Interviewer: The target is a bacterial HIT domain-containing protein, with this sequence: MRTITLSNGETVEVDCLSCALTSGKVEPEGGVIAETEHFHAHQDVAYPIRGLVIVASKRHIKGLDELTEEEQPDYITFIAKIRKAQREVLGIESVYYFYNEDTTHHFHLWMVPRYDWMYQFGRSVESVRPVLLHARKNEKDHTNVLESIRMLTEVLNE

The starting design is an 89-residue minibinder: MTPEEYAYDYAVELREKLESVAAEILAENPNVDPAEVQEEVQDFLDEFYDFLEEALANPESYSSEEAFVQELRDEYNSLISTFQRMLFY

Predicted starting complex, target first:
Amino acid sequence: MRTITLSNGETVEVDCLSCALTSGKVEPEGGVIAETEHFHAHQDVAYPIRGLVIVASKRHIKGLDELTEEEQPDYITFIAKIRKAQREVLGIESVYYFYNEDTTHHFHLWMVPRYDWMYQFGRSVESVRPVLLHARKNEKDHTNVLESIRMLTEVLNE
Amino acid sequence: MTPEEYAYDYAVELREKLESVAAEILAENPNVDPAEVQEEVQDFLDEFYDFLEEALANPESYSSEEAFVQELRDEYNSLISTFQRMLFY
């Protein structure tokens, strides 16, 4: 059981932040982008990058291999739909996909768009953290990010 | 307490909180390089110090001491929340 501080100063006691987000106990800013029976997608606006999406399993599992035979095709279909929306709705040409099993113990996938300004930090996965911190420091007005969330939400929930 | 004194108190508290969270990360993730975690702590502290420098240089931008303290609290909470989420992703 941990006490997590939310950006508005409120605290919640959770065993797992990802479980709290995927169950609706904690609401992401801008709301849920899309979900299936097994997966949840939102944007973490603390890192205000237009079109960034985080997909998490609703079940508390650690690894990709723990997905059931029902969950596996749902996962692939869901991330493919999100990737298509990123391309067609937001014009995103490139995305980095990653999940680090040794940081949190709840399966999720970052889908991080690559924009020209990011390449000052390099092209490898190691560049992603400097990119996230740069966005947080320099983009305090979340209007563009919240608009992109609405656009993705509309397409993915037609 | 003066605006500068409030800011100093928040900076001390932020460092302590970030170091506490960092200790939890290192305890739970034996393969994580302690130097990289400390670099992240310093990056978040530097962001708070950048915020403070701007806020203290522009005192006319706050309608009251209470408004200033609220903005300090908001930035403090935002940084902790972000740091906690970053290390759980």

Where do they meet?

Designer: The binder's third helix lies along the target's N-terminal strand, around Ile4 and Thr5, and its tail reaches target Ile54 and His108. Glutamates on its second helix face target Arg129, Arg136 and Lys140. All structures and outcomes here are computed, not measured. Each mutant is compared with the template, the best binder so far.

Interviewer: Suppose Ile25 to Phe and Glu39 to Arg were present. Would the binder be poorer?

Designer: No, it is predicted to be better. Ile25 has no steady contact, whereas the longer Phe packs on target Thr103. Position 39 stays uninvolved, and binder Glu24 gains a salt bridge to target Arg2. The ring may explain the gain, but it isn't tested alone. Both mutations enter the template.

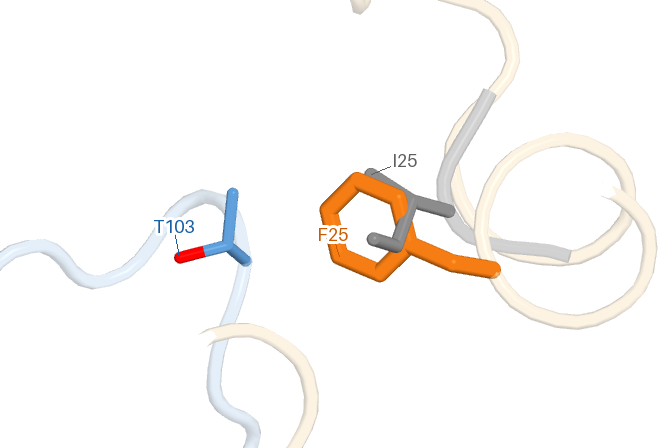
Ile25 to Phe beside Thr103, with the old side chain gray, the new one orange and target residues blue. Here and below, any dashes link polar atoms that lie close in one sampled model; the text follows the consensus of the predictions, so the two can differ.

Interviewer: What is the expected outcome of Phe44 to Tyr with Asn77 to Glu?

Designer: Probably much weaker binding, with no reliable placement on the target. In the template, Phe44 has no lasting contact and Asn77 rests on target Gly9. Either the added hydroxyl or the new charge could be responsible.

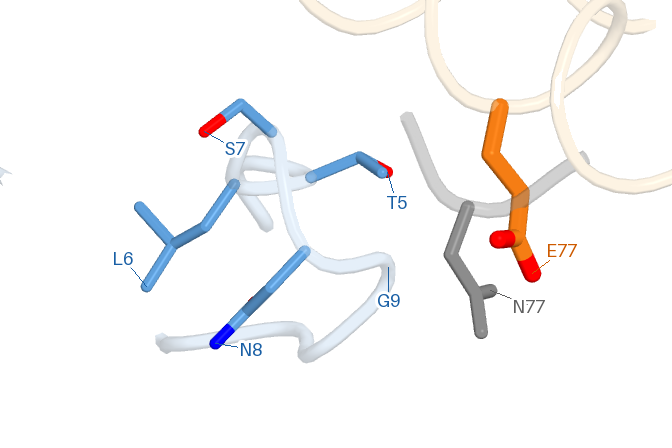
Asn77 to Glu, with target residues Thr5 through Gly9.

Interviewer: Tell me plainly whether Arg85 to His with Tyr89 to Val helps or harms.

Designer: Neither, in the prediction, so the template stays. His85 replaces a salt bridge to target Asp44 with a hydrogen bond. Val89 loses tyrosine's packing on target Leu21, His42 and Ile54, but keeps Leu17 and a backbone hydrogen bond to Thr104. Apparently neither original side chain is essential.

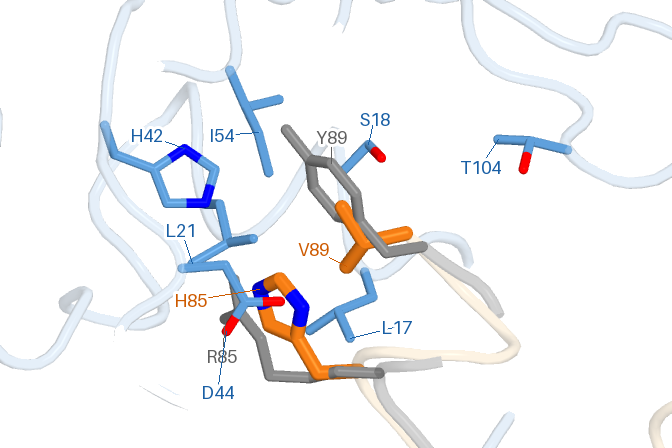
Tyr89 to Val and Arg85 to His, near target Leu17, His42 and Asp44.

Interviewer: Are Val32 to His and Asp74 to Tyr tolerated without loss of affinity?

Designer: No, predicted affinity falls. His32 makes a new contact with target Asp102, while position 74 only grazes the target either way. Binder Phe25 comes off target Thr103 and Tyr89 loses its bond to Thr104, so the addition may disturb a better fit along that target loop.

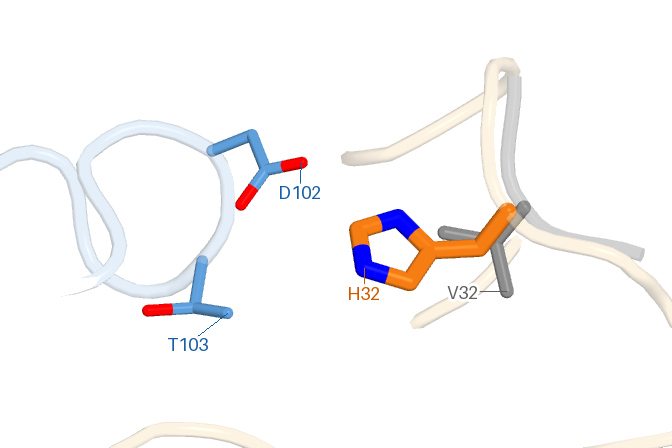
Val32 to His, with target Asp102 and Thr103.

Interviewer: Should I prioritize Glu28 to Gln with Ser81 to Thr?

Designer: No, modelled binding drops. Gln28 reduces a salt bridge with target Arg2 to a neutral hydrogen bond. Thr81 still bonds to the backbone of target Thr5 but loses serine's packing on Leu6 and Ser7. Lost charge or awkward branching could each cost something.

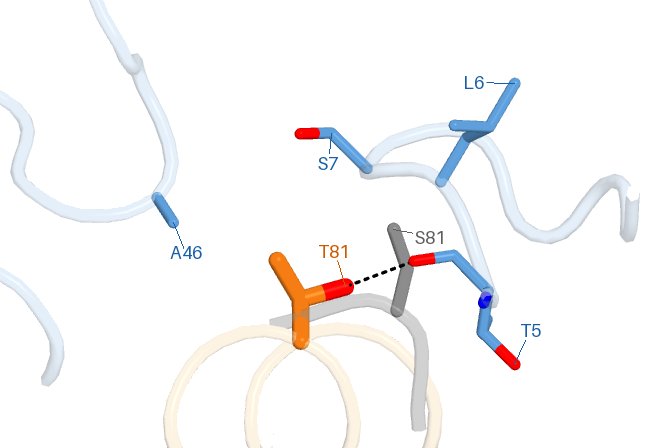
Ser81 to Thr, beside target Thr5, Leu6 and Ser7.

Interviewer: Could Thr82 to Ala with Arg85 to Phe boost binding?

Designer: Yes, a boost is predicted, and both are carried forward. Ala82 gives up most of threonine's contact with target Ala46 and Arg136. Phe85 abandons arginine's polar bonds to target His42 and Asp44 and settles against Ile4, Leu6, Leu17 and Leu21. Covering that hydrophobic patch plausibly outweighs an exposed salt bridge, though Ala82 may contribute.

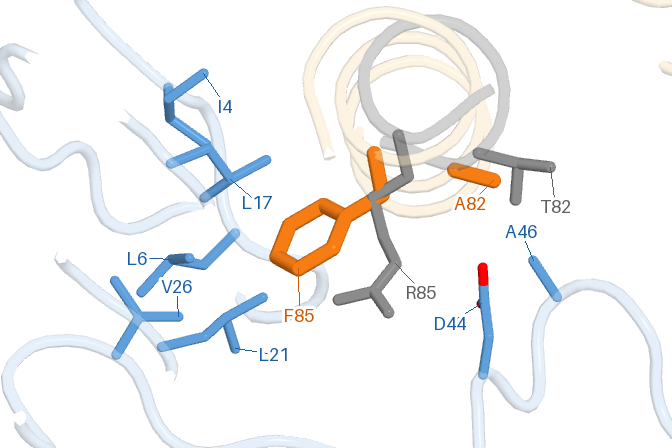
Arg85 to Phe and Thr82 to Ala, with target Ile4, Leu6, Leu17, Leu21 and Ala46.

Interviewer: Would Glu24 to Gln with Asn29 to Lys make a poorer binder?

Designer: Yes, far poorer by prediction, with no trustworthy bound arrangement. In the template, Glu24 pairs with target Arg2 and Asn29 hydrogen-bonds to target His105. Removing a negative charge and adding a positive one may spoil both.

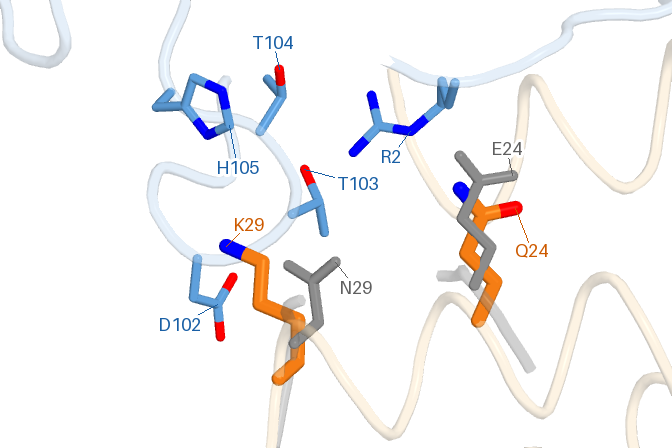
Asn29 to Lys and Glu24 to Gln, near target His105 and Arg2.

Interviewer: What should I expect from Glu24 to Gln, Glu47 to Ile and Ser81 to Thr?

Designer: Probably a large loss, again without a dependable pose. The mutant removes the charges that pair with target Arg2, Arg136 and Lys140, and alters a serine bonded to the backbone of target Thr5 and Ser7. The blame can't be divided.

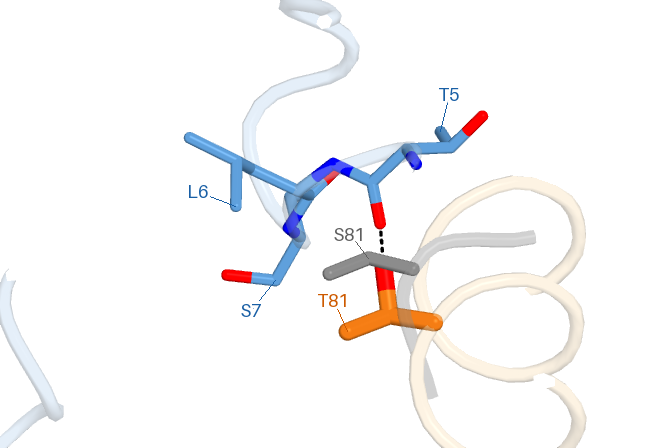
Ser81 to Thr, with target Thr5, Leu6 and Ser7.

Interviewer: Does Phe85 to Leu help or harm?

Designer: It harms predicted binding badly. Leu85 contacts target Asp44 instead of Ile4, Leu6, Leu17 and Leu21. This lone mutation suggests that hydrophobicity isn't enough: the patch seems to need the ring's reach, and leucine cannot bond to Asp44 as arginine or histidine can.

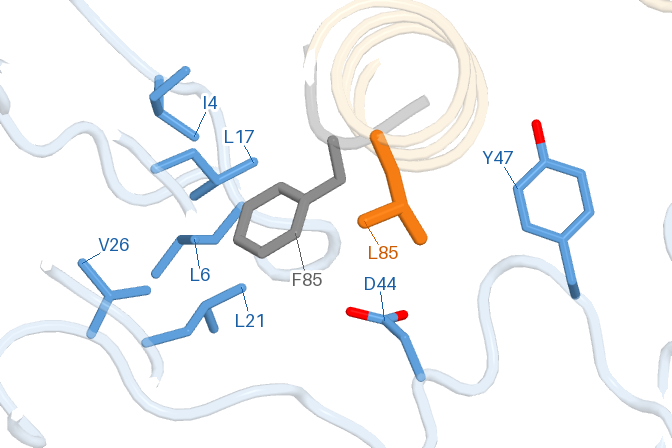
Phe85 to Leu, among target Ile4, Leu6, Leu17, Leu21 and Asp44.

Interviewer: Are Glu24 to Tyr and Ile80 to Leu tolerated?

Designer: No, computed affinity falls steeply. Tyr24 still lies against target Arg2 but cannot form the salt bridge. Leu80 packs on target Thr5 as isoleucine does, yet neighboring Ser81 loses its bond to that residue's backbone. Either loss could matter.

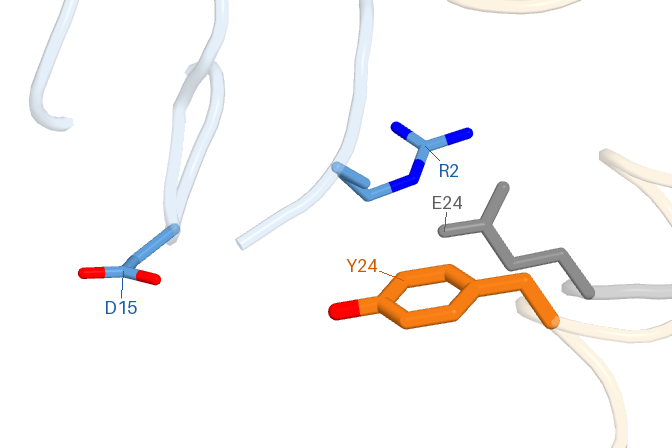
Glu24 to Tyr, with target Arg2 and Asp15.

Interviewer: Should Tyr89 to Gln be a priority?

Designer: Yes, predicted binding rises, and this becomes the template. Glutamine sheds the ring's packing on target Ser18, Ile54 and His108, keeps Leu21 and the backbone bond to Thr104, and hydrogen-bonds to His42 and Asp44. Its amide probably satisfies the polar groups that binder Arg85 once engaged, which valine's side chain could not do.

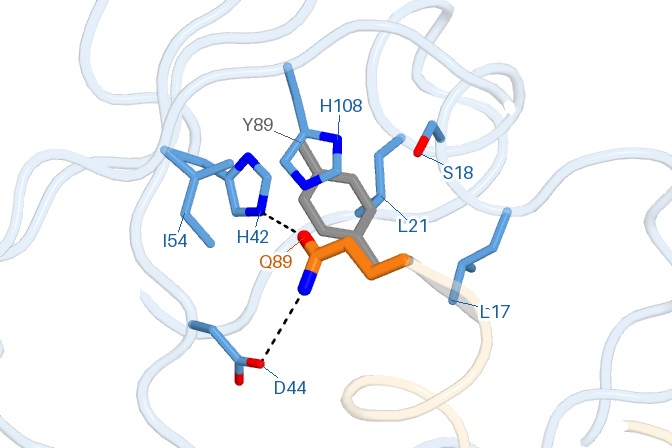
Tyr89 to Gln, near target Leu21, His42 and Asp44.

Interviewer: Could Glu24 to Tyr with Asn29 to Leu strengthen binding?

Designer: No, it is expected to weaken greatly, and no credible complex emerges. Tyrosine lacks the charge to pair with target Arg2, and leucine's side chain cannot hydrogen-bond to target His105. Those polar links may help position the binder.

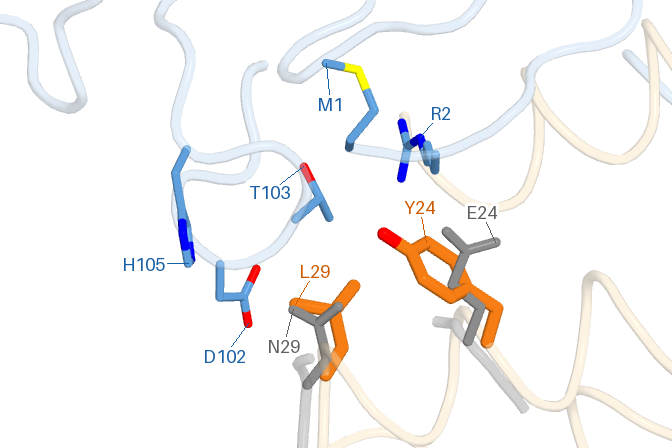
Asn29 to Leu and Glu24 to Tyr, near target His105 and Arg2.

Interviewer: Suppose Glu24 to Asp and Leu79 to Phe were present. Is the binder poorer?

Designer: Yes, much poorer in the model. Asp24 keeps the charge but loses steady contact with target Arg2, presumably because it is shorter. Phe79, like leucine, only brushes target Arg136, though its bulk could shift the helices, since binder Glu47 and Ser81 also lose contacts.

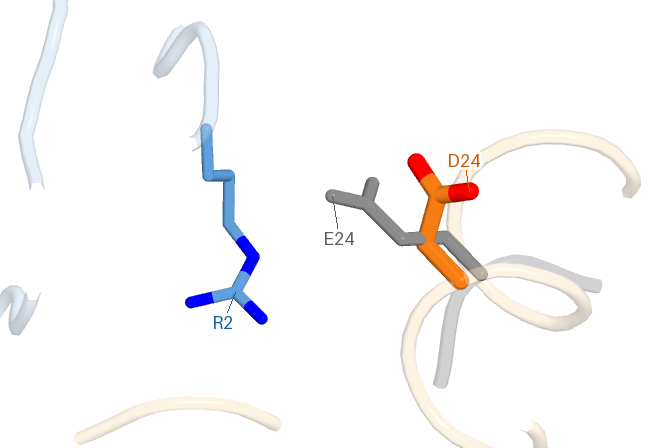
Glu24 to Asp, with target Arg2.

Interviewer: What is the likely outcome of Phe25 to Leu, Glu40 to Leu and Gln89 to Tyr?

Designer: Sharply diminished binding is predicted. Leu25 hardly reaches target Thr103, and Leu40 touches target Arg129 without the salt bridge. Tyr89 regains its broad packing but forfeits the hydrogen bonds to target His42 and Asp44. That agrees with the earlier preference for glutamine, though all three may contribute.

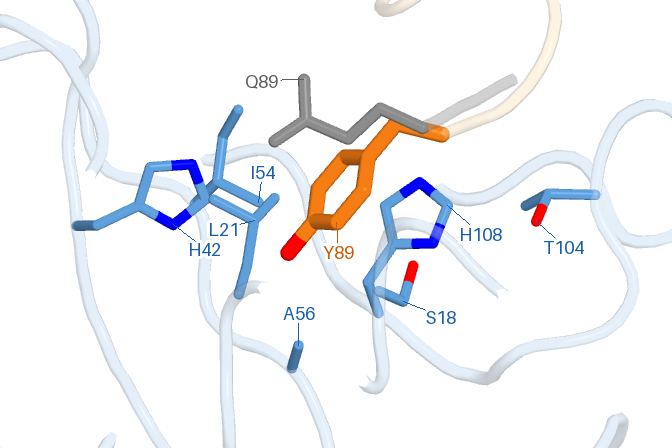
Gln89 to Tyr, among target Ser18, Leu21, His42, Ile54 and His108.

Interviewer: Plainly, does Glu47 to Ser with Ser81 to Phe help or harm?

Designer: It harms modelled binding. Ser47 loses the salt bridges to target Arg136 and Lys140. Phe81 spreads over target Ile4, Thr5, Leu6 and Val26 but cannot make serine's hydrogen bonds to the strand's backbone. The extra packing apparently doesn't repay the combined polar losses.

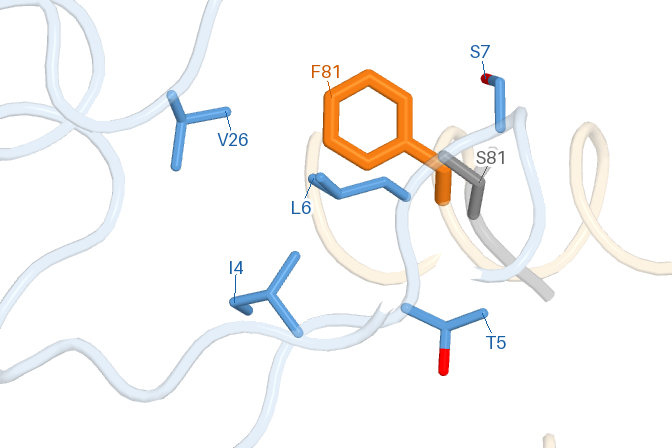
Ser81 to Phe, with target Ile4 through Ser7 and Val26.

Interviewer: Are Asn77 to Tyr, Ser78 to Lys and Leu79 to Ser tolerated together?

Designer: Yes, and predicted affinity even improves, so all three join the template. Tyr77 extends asparagine's contact with target Gly9 to Thr5 and Ser7. Positions 78 and 79 let go of target Arg136, and the binder's salt bridges to Lys140 disappear. The ring's wider coverage is a plausible cause, but no mutant isolates it.

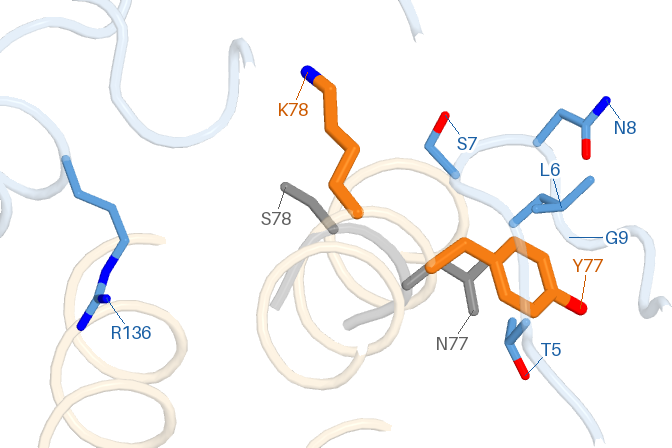
Asn77 to Tyr and Ser78 to Lys, with target Thr5 through Gly9 and Arg136.

Interviewer: Should I prioritize Tyr77 to Trp with Gln84 to Phe?

Designer: No, predicted binding collapses, leaving no convincing pose. Tryptophan may be too large for tyrosine's place by target Ser7 and Gly9, and phenylalanine cannot reproduce Gln84's hydrogen bonds to the backbone of target Thr3 and Thr5.

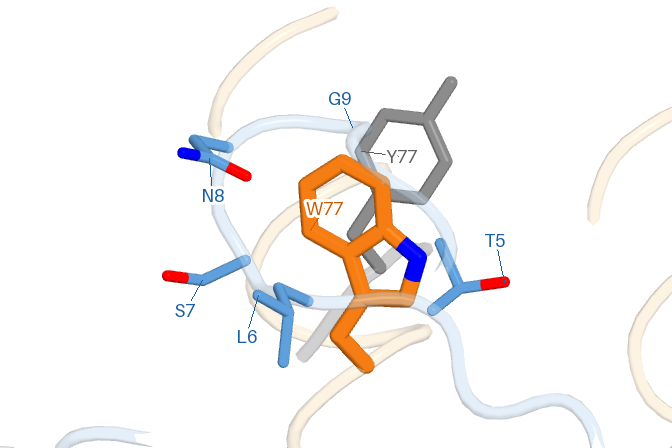
Tyr77 to Trp, with target Thr5 through Gly9.

Interviewer: Could Gln84 to Val boost binding?

Designer: No, it too brings a large predicted loss and an uncertain placement. Valine is short and has no amide to offer the backbone of target Thr3 and Thr5. Because it is the only mutation, those bonds look central, and their loss could also explain the previous mutant.

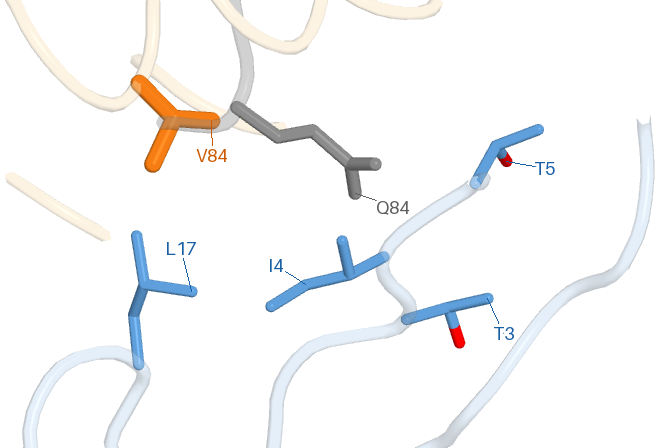
Gln84 to Val, with target Thr3, Ile4, Thr5 and Leu17.

Interviewer: Which design comes out best overall?

Designer: The template carrying Phe25, Arg39, Tyr77, Lys78, Ser79, Ala82, Phe85 and Gln89. It is predicted to bind far better than the start, with a confidently modelled interface.

Its sequence is: MTPEEYAYDYAVELREKLESVAAEFLAENPNVDPAEVQREVQDFLDEFYDFLEEALANPESYSSEEAFVQELRDEYYKSISAFQFMLFQ

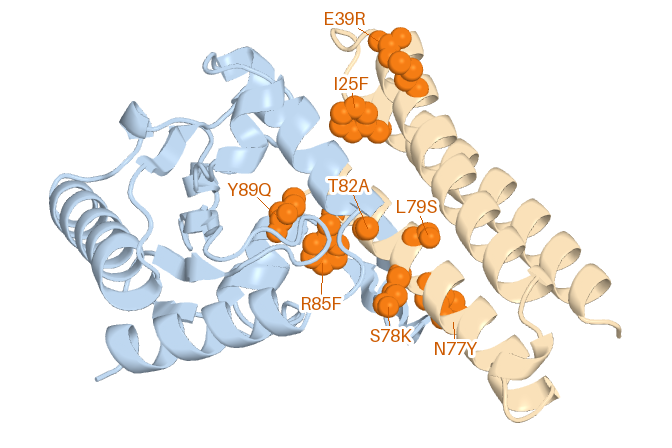
The final complex, with the target pale blue, the binder pale orange and side chains that differ from the start as orange spheres.

Interviewer: So what does this target want from a binder?

Designer: The predictions favor a third helix and tail that match each patch's chemistry. Single mutations give the firmest evidence: Gln84 to hydrogen-bond the target's strand backbone, Phe85 to cover target Leu17 and Leu21, and Gln89 to engage target His42 and Asp44.

Combined mutations suggest the rest. They favor a small Ser81 against the strand, and rings at 25 and 77 over target Thr103 and the turn around Gly9. They also favor Asn29 for target His105, Glu24 and Glu28 for target Arg2, and Glu40 and Glu47 for target Arg129 and Arg136.

The predictions disfavor nonpolar replacements at 84, leucine at 85, and branching or bulk at 81. Every mutant that neutralizes or shortens Glu24 also fares much worse, although always alongside other changes. Added packing appears useful only when the key polar partners stay satisfied.